Designing a minibinder for 5-hydroxyisourate hydrolase

The target is 5-hydroxyisourate hydrolase from Hyphomicrobiales: MAGLSTHVLDTSNGLPAPGLKIELWSGDGKNLLNEAVTNQDGRTDVPLLSADDASDGFYEIKFFAGDYLTGRGEEDAFYDVISIRFRFDTGRPHHHIPLLLSPFGYSTYRGS

The starting binder is a 75-residue minibinder: SRKEEIAARVALRLFKAEGFDEEFIRRSIRDFQREYAGYPFRSALRMAAWMVEFLAKRAGLDDYTVTYEEVDPNQ

The predicted pose of the binder on its target:
Amino acid sequence: MAGLSTHVLDTSNGLPAPGLKIELWSGDGKNLLNEAVTNQDGRTDVPLLSADDASDGFYEIKFFAGDYLTGRGEEDAFYDVISIRFRFDTGRPHHHIPLLLSPFGYSTYRGS
Amino acid sequence: SRKEEIAARVALRLFKAEGFDEEFIRRSIRDFQREYAGYPFRSALRMAAWMVEFLAKRAGLDDYTVTYEEVDPNQ
């Protein structure tokens, strides 16, 4: 069954980004579906969306990058919240959407 | 270089977490480093993004779409 997971890595040092808050929202932005904080490996302990709750359509992941960057010593973090809107397809076995984070840039992709 | 070390560390962690064989990942990273030797990557982030895409292609994953955004910190 398909589920949704993420993995946050800090590209300033090549290590995981622990303690980063994440929210999952419905595609219309009206319903908060889940929230989590990244663990020491930069992942969440539980999938952001379980296979039982998943449906076809758009979702939005909000990464609270500004709070993370400020917490590690950035005084005036450039990012506040990084939002990724994506299409979930229940026909696929998994949706893994990592975030590679730098103070002035980020990258994301759909992994398997 | 520092960018290379960071990018390789990121790519290794990502693909190991996805269950790929570590020796395959390390060989692919070395191949990337040889192919892009001397290329003037602007940042570790950009190099990591290109490396992830390179590895995905080597693994036969044709539906990976890598997106990135970078801002010049001197702007």
């Amino acid at each position: 069954m398909a589920g949704l997971s993420t993995h946050v890595l800090d590209t300033s040092n090549g290590l995981p980004a622990p303690g980063l808050k994440i929210e999952l929202w419905s595609g219309d932005g009206k319903n908060l579906l889940n929230e989590a904080v990244t663990n020491q490996d930069g992942r969440t302990d539980v999938p952001l969306l379980s296979a039982d709750d998943a449906s076809d359509g758009f979702y939005e992941i909000k990464f609270f990058a500004g709070d993370y960057l400020t917490g590690r010593g950035e005084e005036d973090a450039f990012y506040d919240v990084i939002s990724i809107r994506f299409r979930f397809d229940t026909g696929r076995p998994h949706h893994h959407i990592p975030l590679l984070l730098s103070p002035f840039g980020y990258s994301t992709y759909r992994g398997s | 270089s520092r960018k290379e070390e960071i990018a390789a560390r990121v790519a290794l962690r990502l693909f190991k977490a996805e269950g790929f064989d570590e020796e395959f990942i390390r060989r692919s990273i070395r191949d990337f480093q040889r192919e892009y030797a001397g290329y003037p990557f602007r940042s570790a982030l950009r190099m990591a993004a290109w490396m992830v895409e390179f590895l995905a292609k080597r693994a036969g994953l044709d539906d990976y779409t890598v997106t990135y955004e970078e801002v010049d910190p001197n702007q």

All structures and binding effects described here are computed predictions, and none has been measured.

Q: Each design is compared with the working design, the best so far, which at first is the starting binder. The backbone of binder strand residue Thr67 hydrogen-bonds to target Ser107 and Thr108. True or false: Thr67→Ser would boost predicted affinity.

A: False; predicted affinity stays level, and the edit is dropped. Serine makes the same backbone bonds, which probably explains why threonine's methyl group is dispensable.

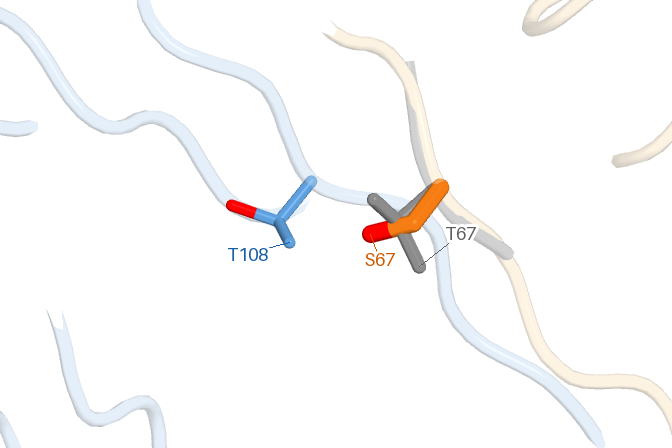
Thr67→Ser beside target Thr108, with the old side chain gray, the new one orange and the target blue. Only one of the repeated predictions is pictured each time, with dashes for its possible hydrogen bonds; the text follows the consensus of the predictions, so the two can differ.

Q: Ile6, in the binder's first helix, rests against target Thr11 and Asn13. Binder strand residue Glu69 pairs its backbone with target Tyr106, whose side chain it also touches, and makes a further hydrogen bond to that residue. Does Ile6→Gly + Glu69→Asp leave predicted binding intact?

A: No, it severely impairs predicted binding, and both edits are dropped. The binder can no longer be placed reliably on the target. Glycine removes a nonpolar contact and may loosen the helix, while aspartate is shorter and suits strands poorly, so either could be responsible.

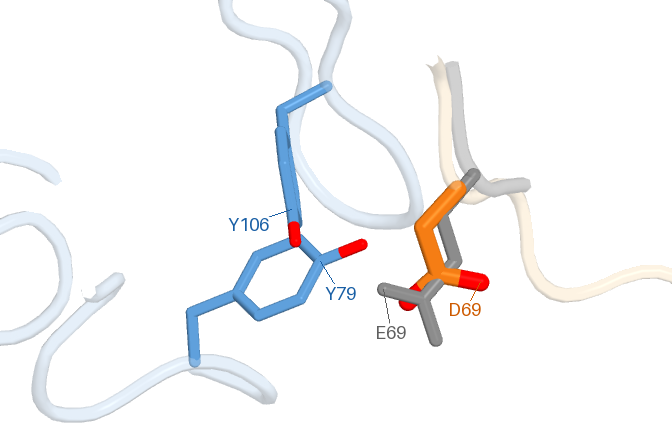
Glu69→Asp with target Tyr79 and Tyr106.

Q: Binder loop residue Val66 leans on target Tyr109. Is it correct to say that the Val66→Ile variant outperforms the working design in predicted binding?

A: Incorrect; predicted performance is on par, so valine stays. Isoleucine only grazes target Ser107, Thr108 and Tyr109, suggesting that its extra carbon finds no pocket to fill.

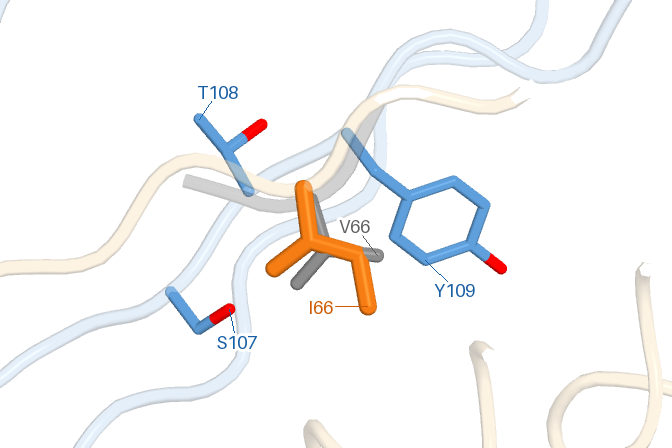
Val66→Ile with target Ser107, Thr108 and Tyr109.

Q: Val10, in the binder's first helix, sits against target Leu9, Gly14 and Leu100. Binder loop residue Asp63 forms salt bridges with target Arg92 and Arg110. Assuming the Val10→Ile + Asp63→Asn variant were built, would it be expected to beat the working design at binding?

A: Probably not; they are predicted to be even, and neither edit is kept. Ile10 also reaches target Thr11, while Asn63 gives up the salt bridges but retains a backbone hydrogen bond to target Arg110. The bridges may matter little, or a gain may offset a loss.

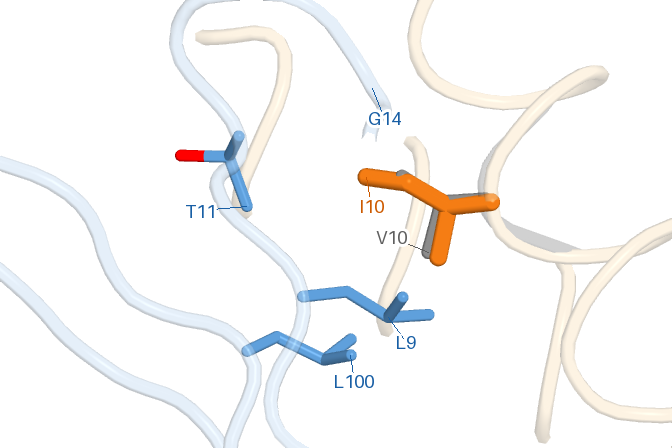
Val10→Ile with target Leu9, Thr11, Gly14 and Leu100.

Q: Leu45, in the binder's third helix, nestles among target Thr11, Leu100, Gly105 and Tyr106. Is predicted binding better after Leu45→Gln, or not?

A: Not. It is predicted to be worse, so leucine stays. Glutamine hydrogen-bonds to the backbone of target Tyr106 but loses touch with Thr11 and Leu100. The new bond apparently cannot repay the loss of a close nonpolar fit.

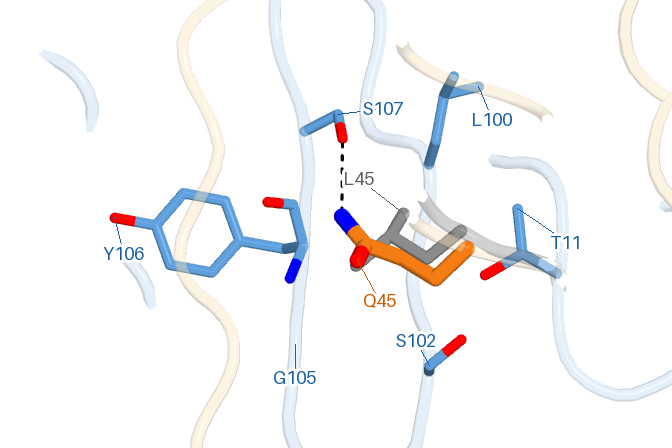
Leu45→Gln with target Thr11, Leu100, Gly105, Tyr106 and nearby residues.

Q: Along the same binder helix as Leu45, with its contacts around target Leu100, Val52 touches target Tyr109. True or false: Leu45→Met + Val52→Ala would boost predicted affinity.

A: False; predicted affinity goes down, and the pair is dropped. Met45 reaches target Ser107 but leaves Leu100, while Ala52 still meets Tyr109. A poorer fit at position 45 is plausible, though the smaller alanine could contribute.

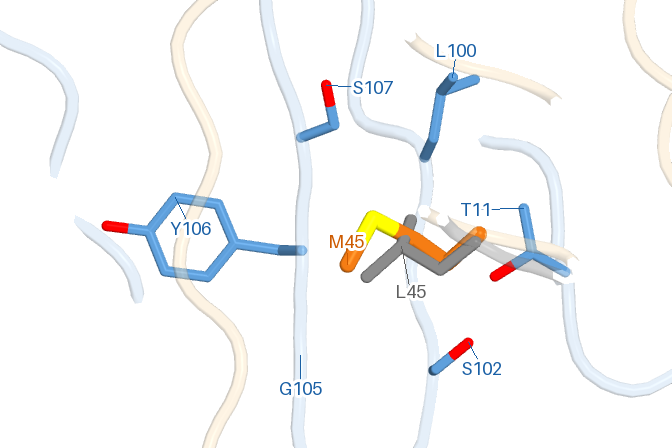
Leu45→Met with target Thr11, Leu100, Ser107 and nearby residues.

Q: Binder Val52 has target Tyr109 as its partner. Does Val52→Tyr leave predicted binding intact?

A: Yes, it is essentially untouched in the prediction, and valine stays. The new ring also lies against target Tyr109, while binder Leu14 loses contact with target Leu100 and Tyr109. There seems to be room for a large uncharged side chain, without a net reward.

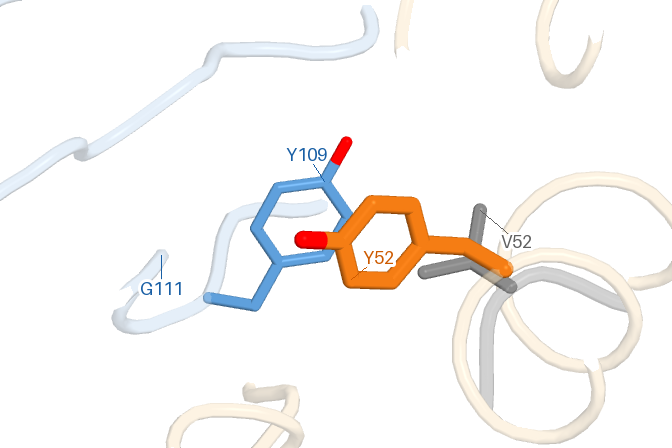
Val52→Tyr with target Tyr109 and Gly111.

Q: Binder loop residue Leu61 only brushes Ser112, the target's last residue. Is it correct to say that the Leu61→Lys variant outperforms the working design in predicted binding?

A: Correct; it is predicted to outperform it by a wide margin and becomes the working design. Lysine, too, only brushes target Ser112, so direct contact does not explain the gain. Nearby, binder Glu18 trades its hydrogen bond to target His96 for bonds to Tyr109 and the Ser112 backbone. Lysine may suit a position at the rim better than leucine, or be attracted to the target's terminal carboxylate.

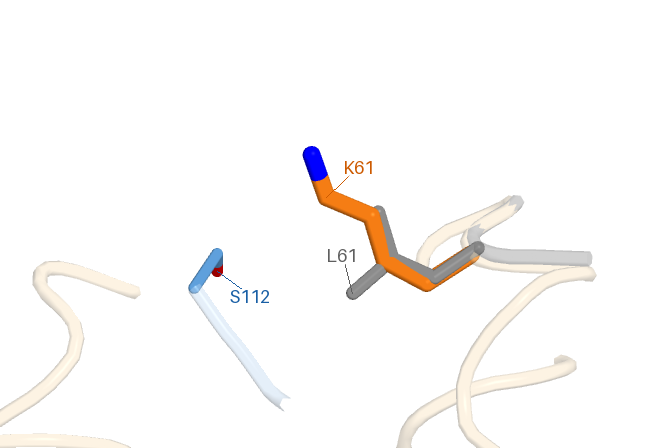
Leu61→Lys with target Ser112.

Q: With Lys61 in place, binder Leu45 still contacts target Thr11, Leu100, Gly105 and Tyr106. Assuming the Leu45→Ile variant were built, would it be expected to beat the working design at binding?

A: Probably not; it is predicted to fall short, so leucine stays. Isoleucine keeps most of those contacts but exchanges target Gly105 for Ser107. Since it is as large and as nonpolar as leucine, the site probably selects for shape. Branching next to the backbone also suits a helix less well.

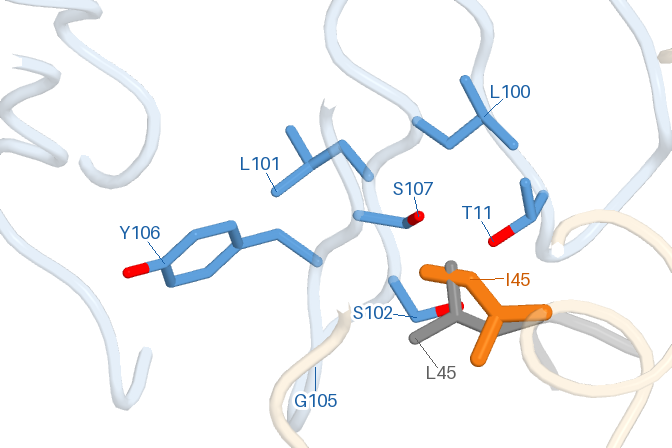
Leu45→Ile with target Thr11, Leu100, Gly105, Ser107 and nearby residues.

Q: Binder loop residue Tyr64 lies along target Tyr109, Gly111 and Ser112, hydrogen-bonding to the last. Its neighbor Thr65 skims target Thr108, Tyr109 and Arg110. Is predicted binding better after Tyr64→Pro + Thr65→Ile, or not?

A: Not. The prediction is worse, and both edits are dropped. Ile65 settles against target Tyr109, but Pro64 makes only glancing contact and no bonds to Ser112. Losing tyrosine's ring and hydroxyl is a likely cost, although neither edit is tested alone.

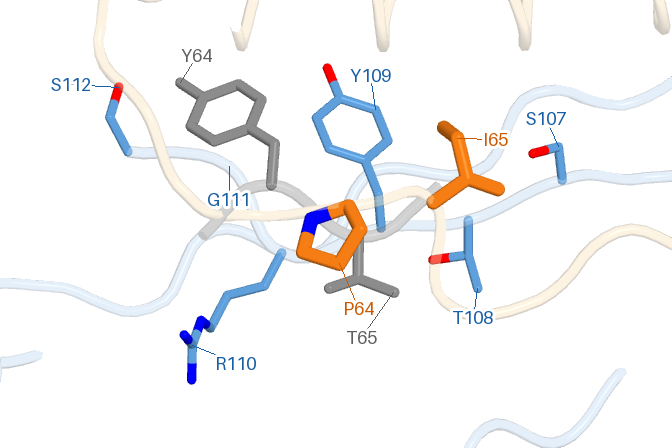
Tyr64→Pro + Thr65→Ile with target Ser107 through Ser112.

Q: Ala17, in the binder's first helix, lightly touches target His7 and Arg43, and binder Asp63 forms a salt bridge with target Arg92. True or false: Ala17→Ile + Asp63→Leu would boost predicted affinity.

A: False; predicted affinity drops sharply, and neither edit is kept. Ile17 presses on target His7 and Arg43. Leu63 loses the bridge and lies against target Tyr109, from which binder Leu14 and Glu18 withdraw. The earlier Asn63 design lacked the bridge without harm, so crowding by either new side chain seems likelier than lost charge alone.

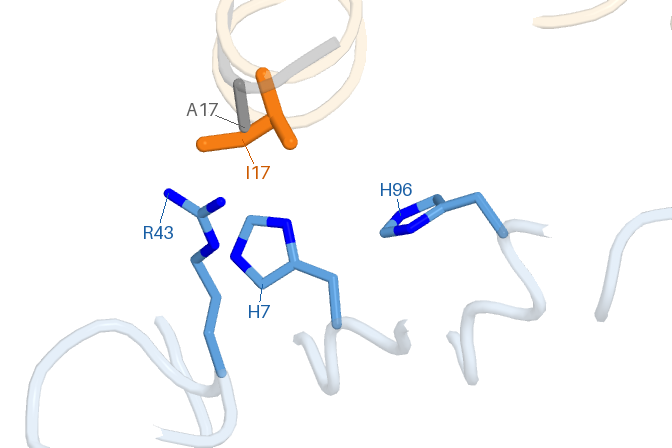
Ala17→Ile with target His7, Arg43 and His96.

Q: Binder Glu69 pairs its backbone with target Tyr106 and rests against that residue. Does Glu69→Tyr leave predicted binding intact?

A: Yes, predicted binding is essentially unchanged, and the edit is not adopted. Tyrosine preserves both interactions, suggesting that the strand pairing needs no negative charge here.

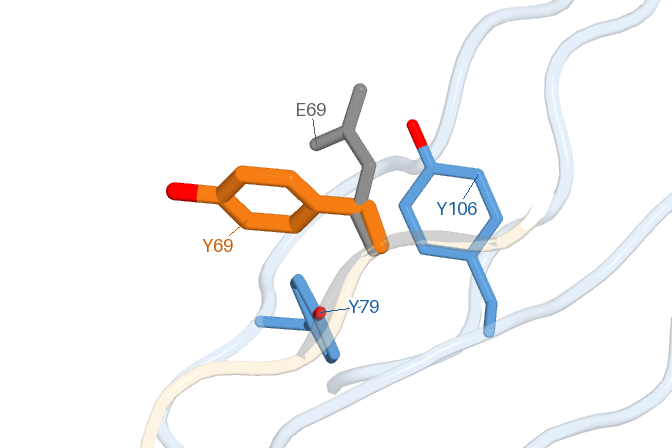
Glu69→Tyr with target Tyr79 and Tyr106.

Q: Arg2, at the start of the binder's first helix, grazes target Ser12 and Asn13. Binder strand residue Tyr68 leans on target Ser107. Is it correct to say that the Arg2→Leu + Tyr68→Ile variant outperforms the working design in predicted binding?

A: Incorrect; the two are predicted to be on par, and the edits are dropped. Leu2 makes no lasting contact, and Ile68 just skims target Tyr106 and Ser107. Both original side chains probably contribute little.

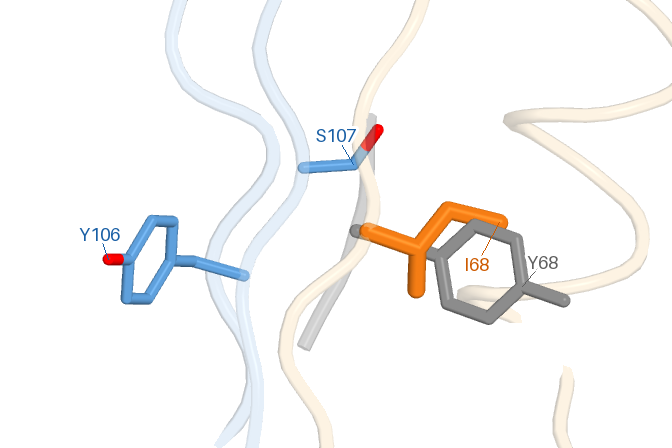
Tyr68→Ile with target Tyr106 and Ser107.

Q: Binder Thr65 lightly touches target Thr108, Tyr109 and Arg110, while binder Glu69 pairs with target Tyr106. Assuming the Thr65→Asn + Glu69→His variant were built, would it be expected to beat the working design at binding?

A: Most likely, yes. Predicted binding improves, and both edits join Lys61 in the working design. The new residues make much the same contacts as the old, but binder Tyr64 gains a backbone-to-backbone hydrogen bond with target Arg110. Asparagine may let the loop settle closer to the target, though the credit cannot be divided between the edits.

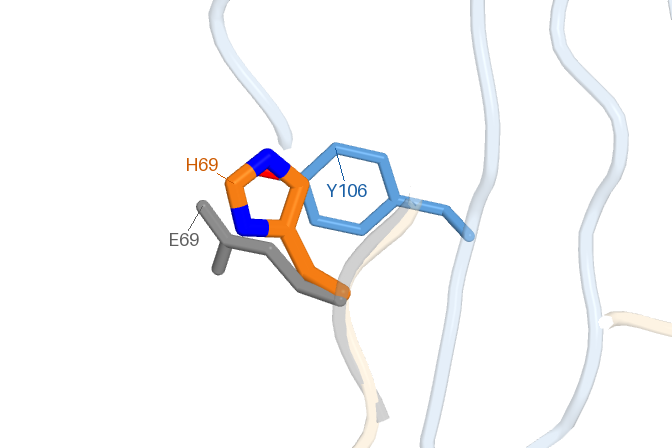
Glu69→His with target Tyr106.

Q: Glu18, in the binder's first helix, touches target His96 and Tyr109 and hydrogen-bonds to Tyr109 and the Ser112 backbone. Is predicted binding better after Glu18→Arg, or not?

A: Not better; it is predicted to be about the same, so glutamate stays. Arginine keeps the target His96 contact and the Ser112 bond but loses Tyr109. A long polar side chain of either charge seems sufficient, so the Tyr109 bond is unlikely to explain Lys61's benefit by itself.

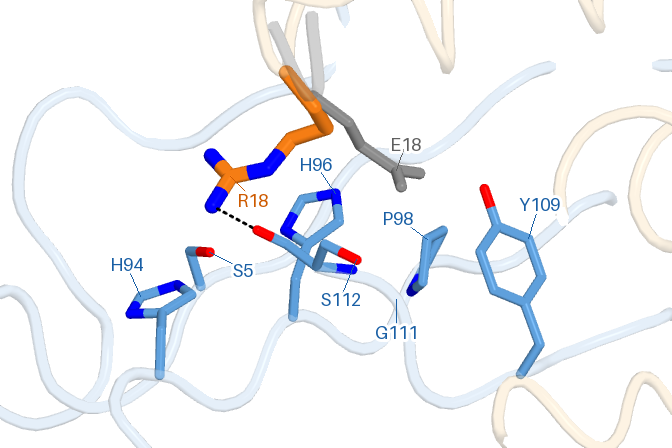
Glu18→Arg with target His96, Tyr109, Ser112 and nearby residues.

Q: Binder Val52 still rests on target Tyr109. True or false: Val52→Lys would boost predicted affinity.

A: False; predicted affinity falls steeply, and valine stays. Lysine also touches target Tyr109, but binder Leu14 loses that contact, binder Glu18 loses its bond to target Ser112, and binder Asp63 loses its bridge to target Arg92. Because tyrosine is tolerated here, a partly buried positive charge is a likelier problem than size.

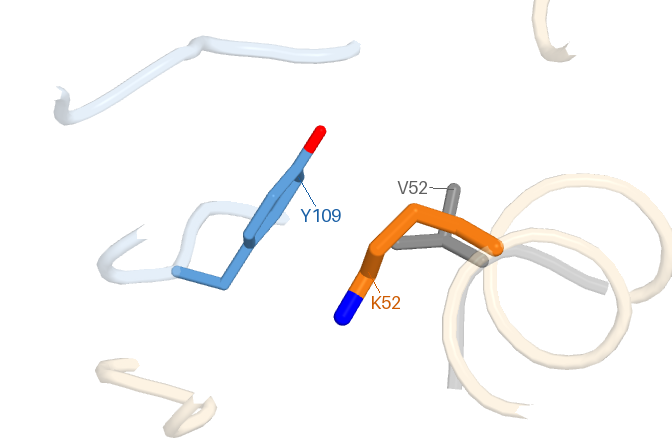
Val52→Lys with target Tyr109.

Q: In the binder's first helix, Arg13 lies against target Leu9 and Pro16, while Lys16 has no consistent partner on the target. Does Arg13→Leu + Lys16→Arg leave predicted binding intact?

A: Yes, the prediction hardly moves, and the edits are not kept. Leu13 touches the same target residues, and Arg16 remains free of the interface. Position 13 probably works through its nonpolar carbons, which either residue can supply.

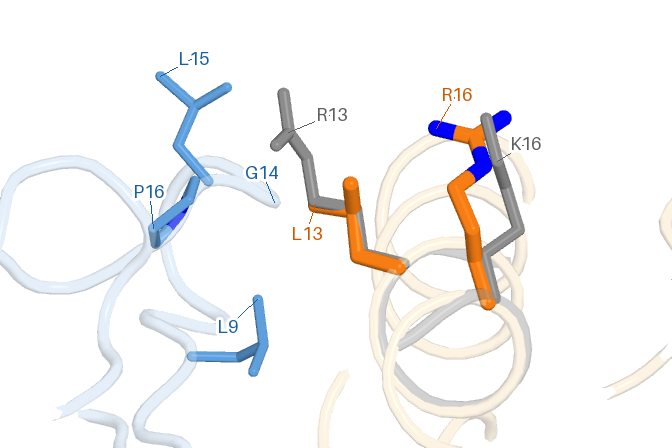
Arg13→Leu + Lys16→Arg with target Leu9, Gly14, Leu15 and Pro16.

The best design overall carries Leu61→Lys + Thr65→Asn + Glu69→His. It is predicted to bind far better than the starting binder, with a confidently modelled interface.

Its sequence is: SRKEEIAARVALRLFKAEGFDEEFIRRSIRDFQREYAGYPFRSALRMAAWMVEFLAKRAGKDDYNVTYHEVDPNQ

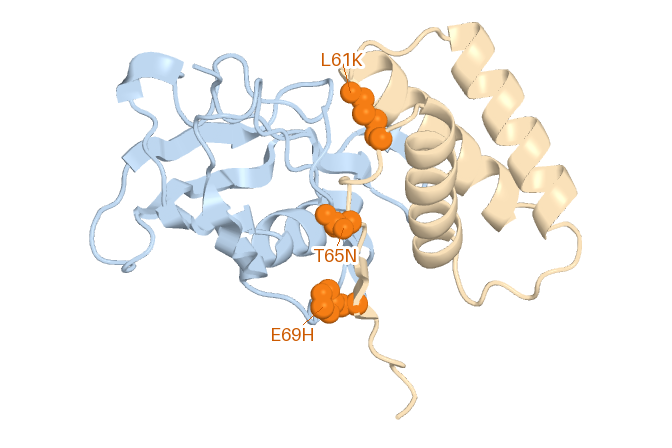
The final complex, with the target pale blue, the binder pale orange and the side chains that differ from the start as orange spheres.

The predictions favor a binder that covers the target's nonpolar patch around Leu9, Pro98, Leu100 and Tyr109 while pairing with its Phe104 to Thr108 stretch. Binder Val10, Leu14, Leu45 and Val52 cover the patch, with Ile6 at its edge, though Leu14 is never varied. Position 45 prefers leucine to every alternative tried, even isoleucine. Position 52 accepts valine or tyrosine, and position 13 needs no charge.

The pairing runs through the backbone of binder positions 67, 69 and 71, which leaves some freedom: serine or threonine serves at 67, and glutamate, tyrosine or histidine at 69. Near the target's tail, the predictions favor Lys61, Tyr64, a long polar residue at 18, aspartate or asparagine at 63, and Asn65 together with His69. The largest predicted gain comes from position 61, which scarcely contacts the target.

The predictions argue against lysine at binder position 52 and against replacing Leu45. They also disfavor Gly6 with Asp69, Pro64 with Ile65, and Ile17 with Leu63, although in each pair the individual costs remain unknown.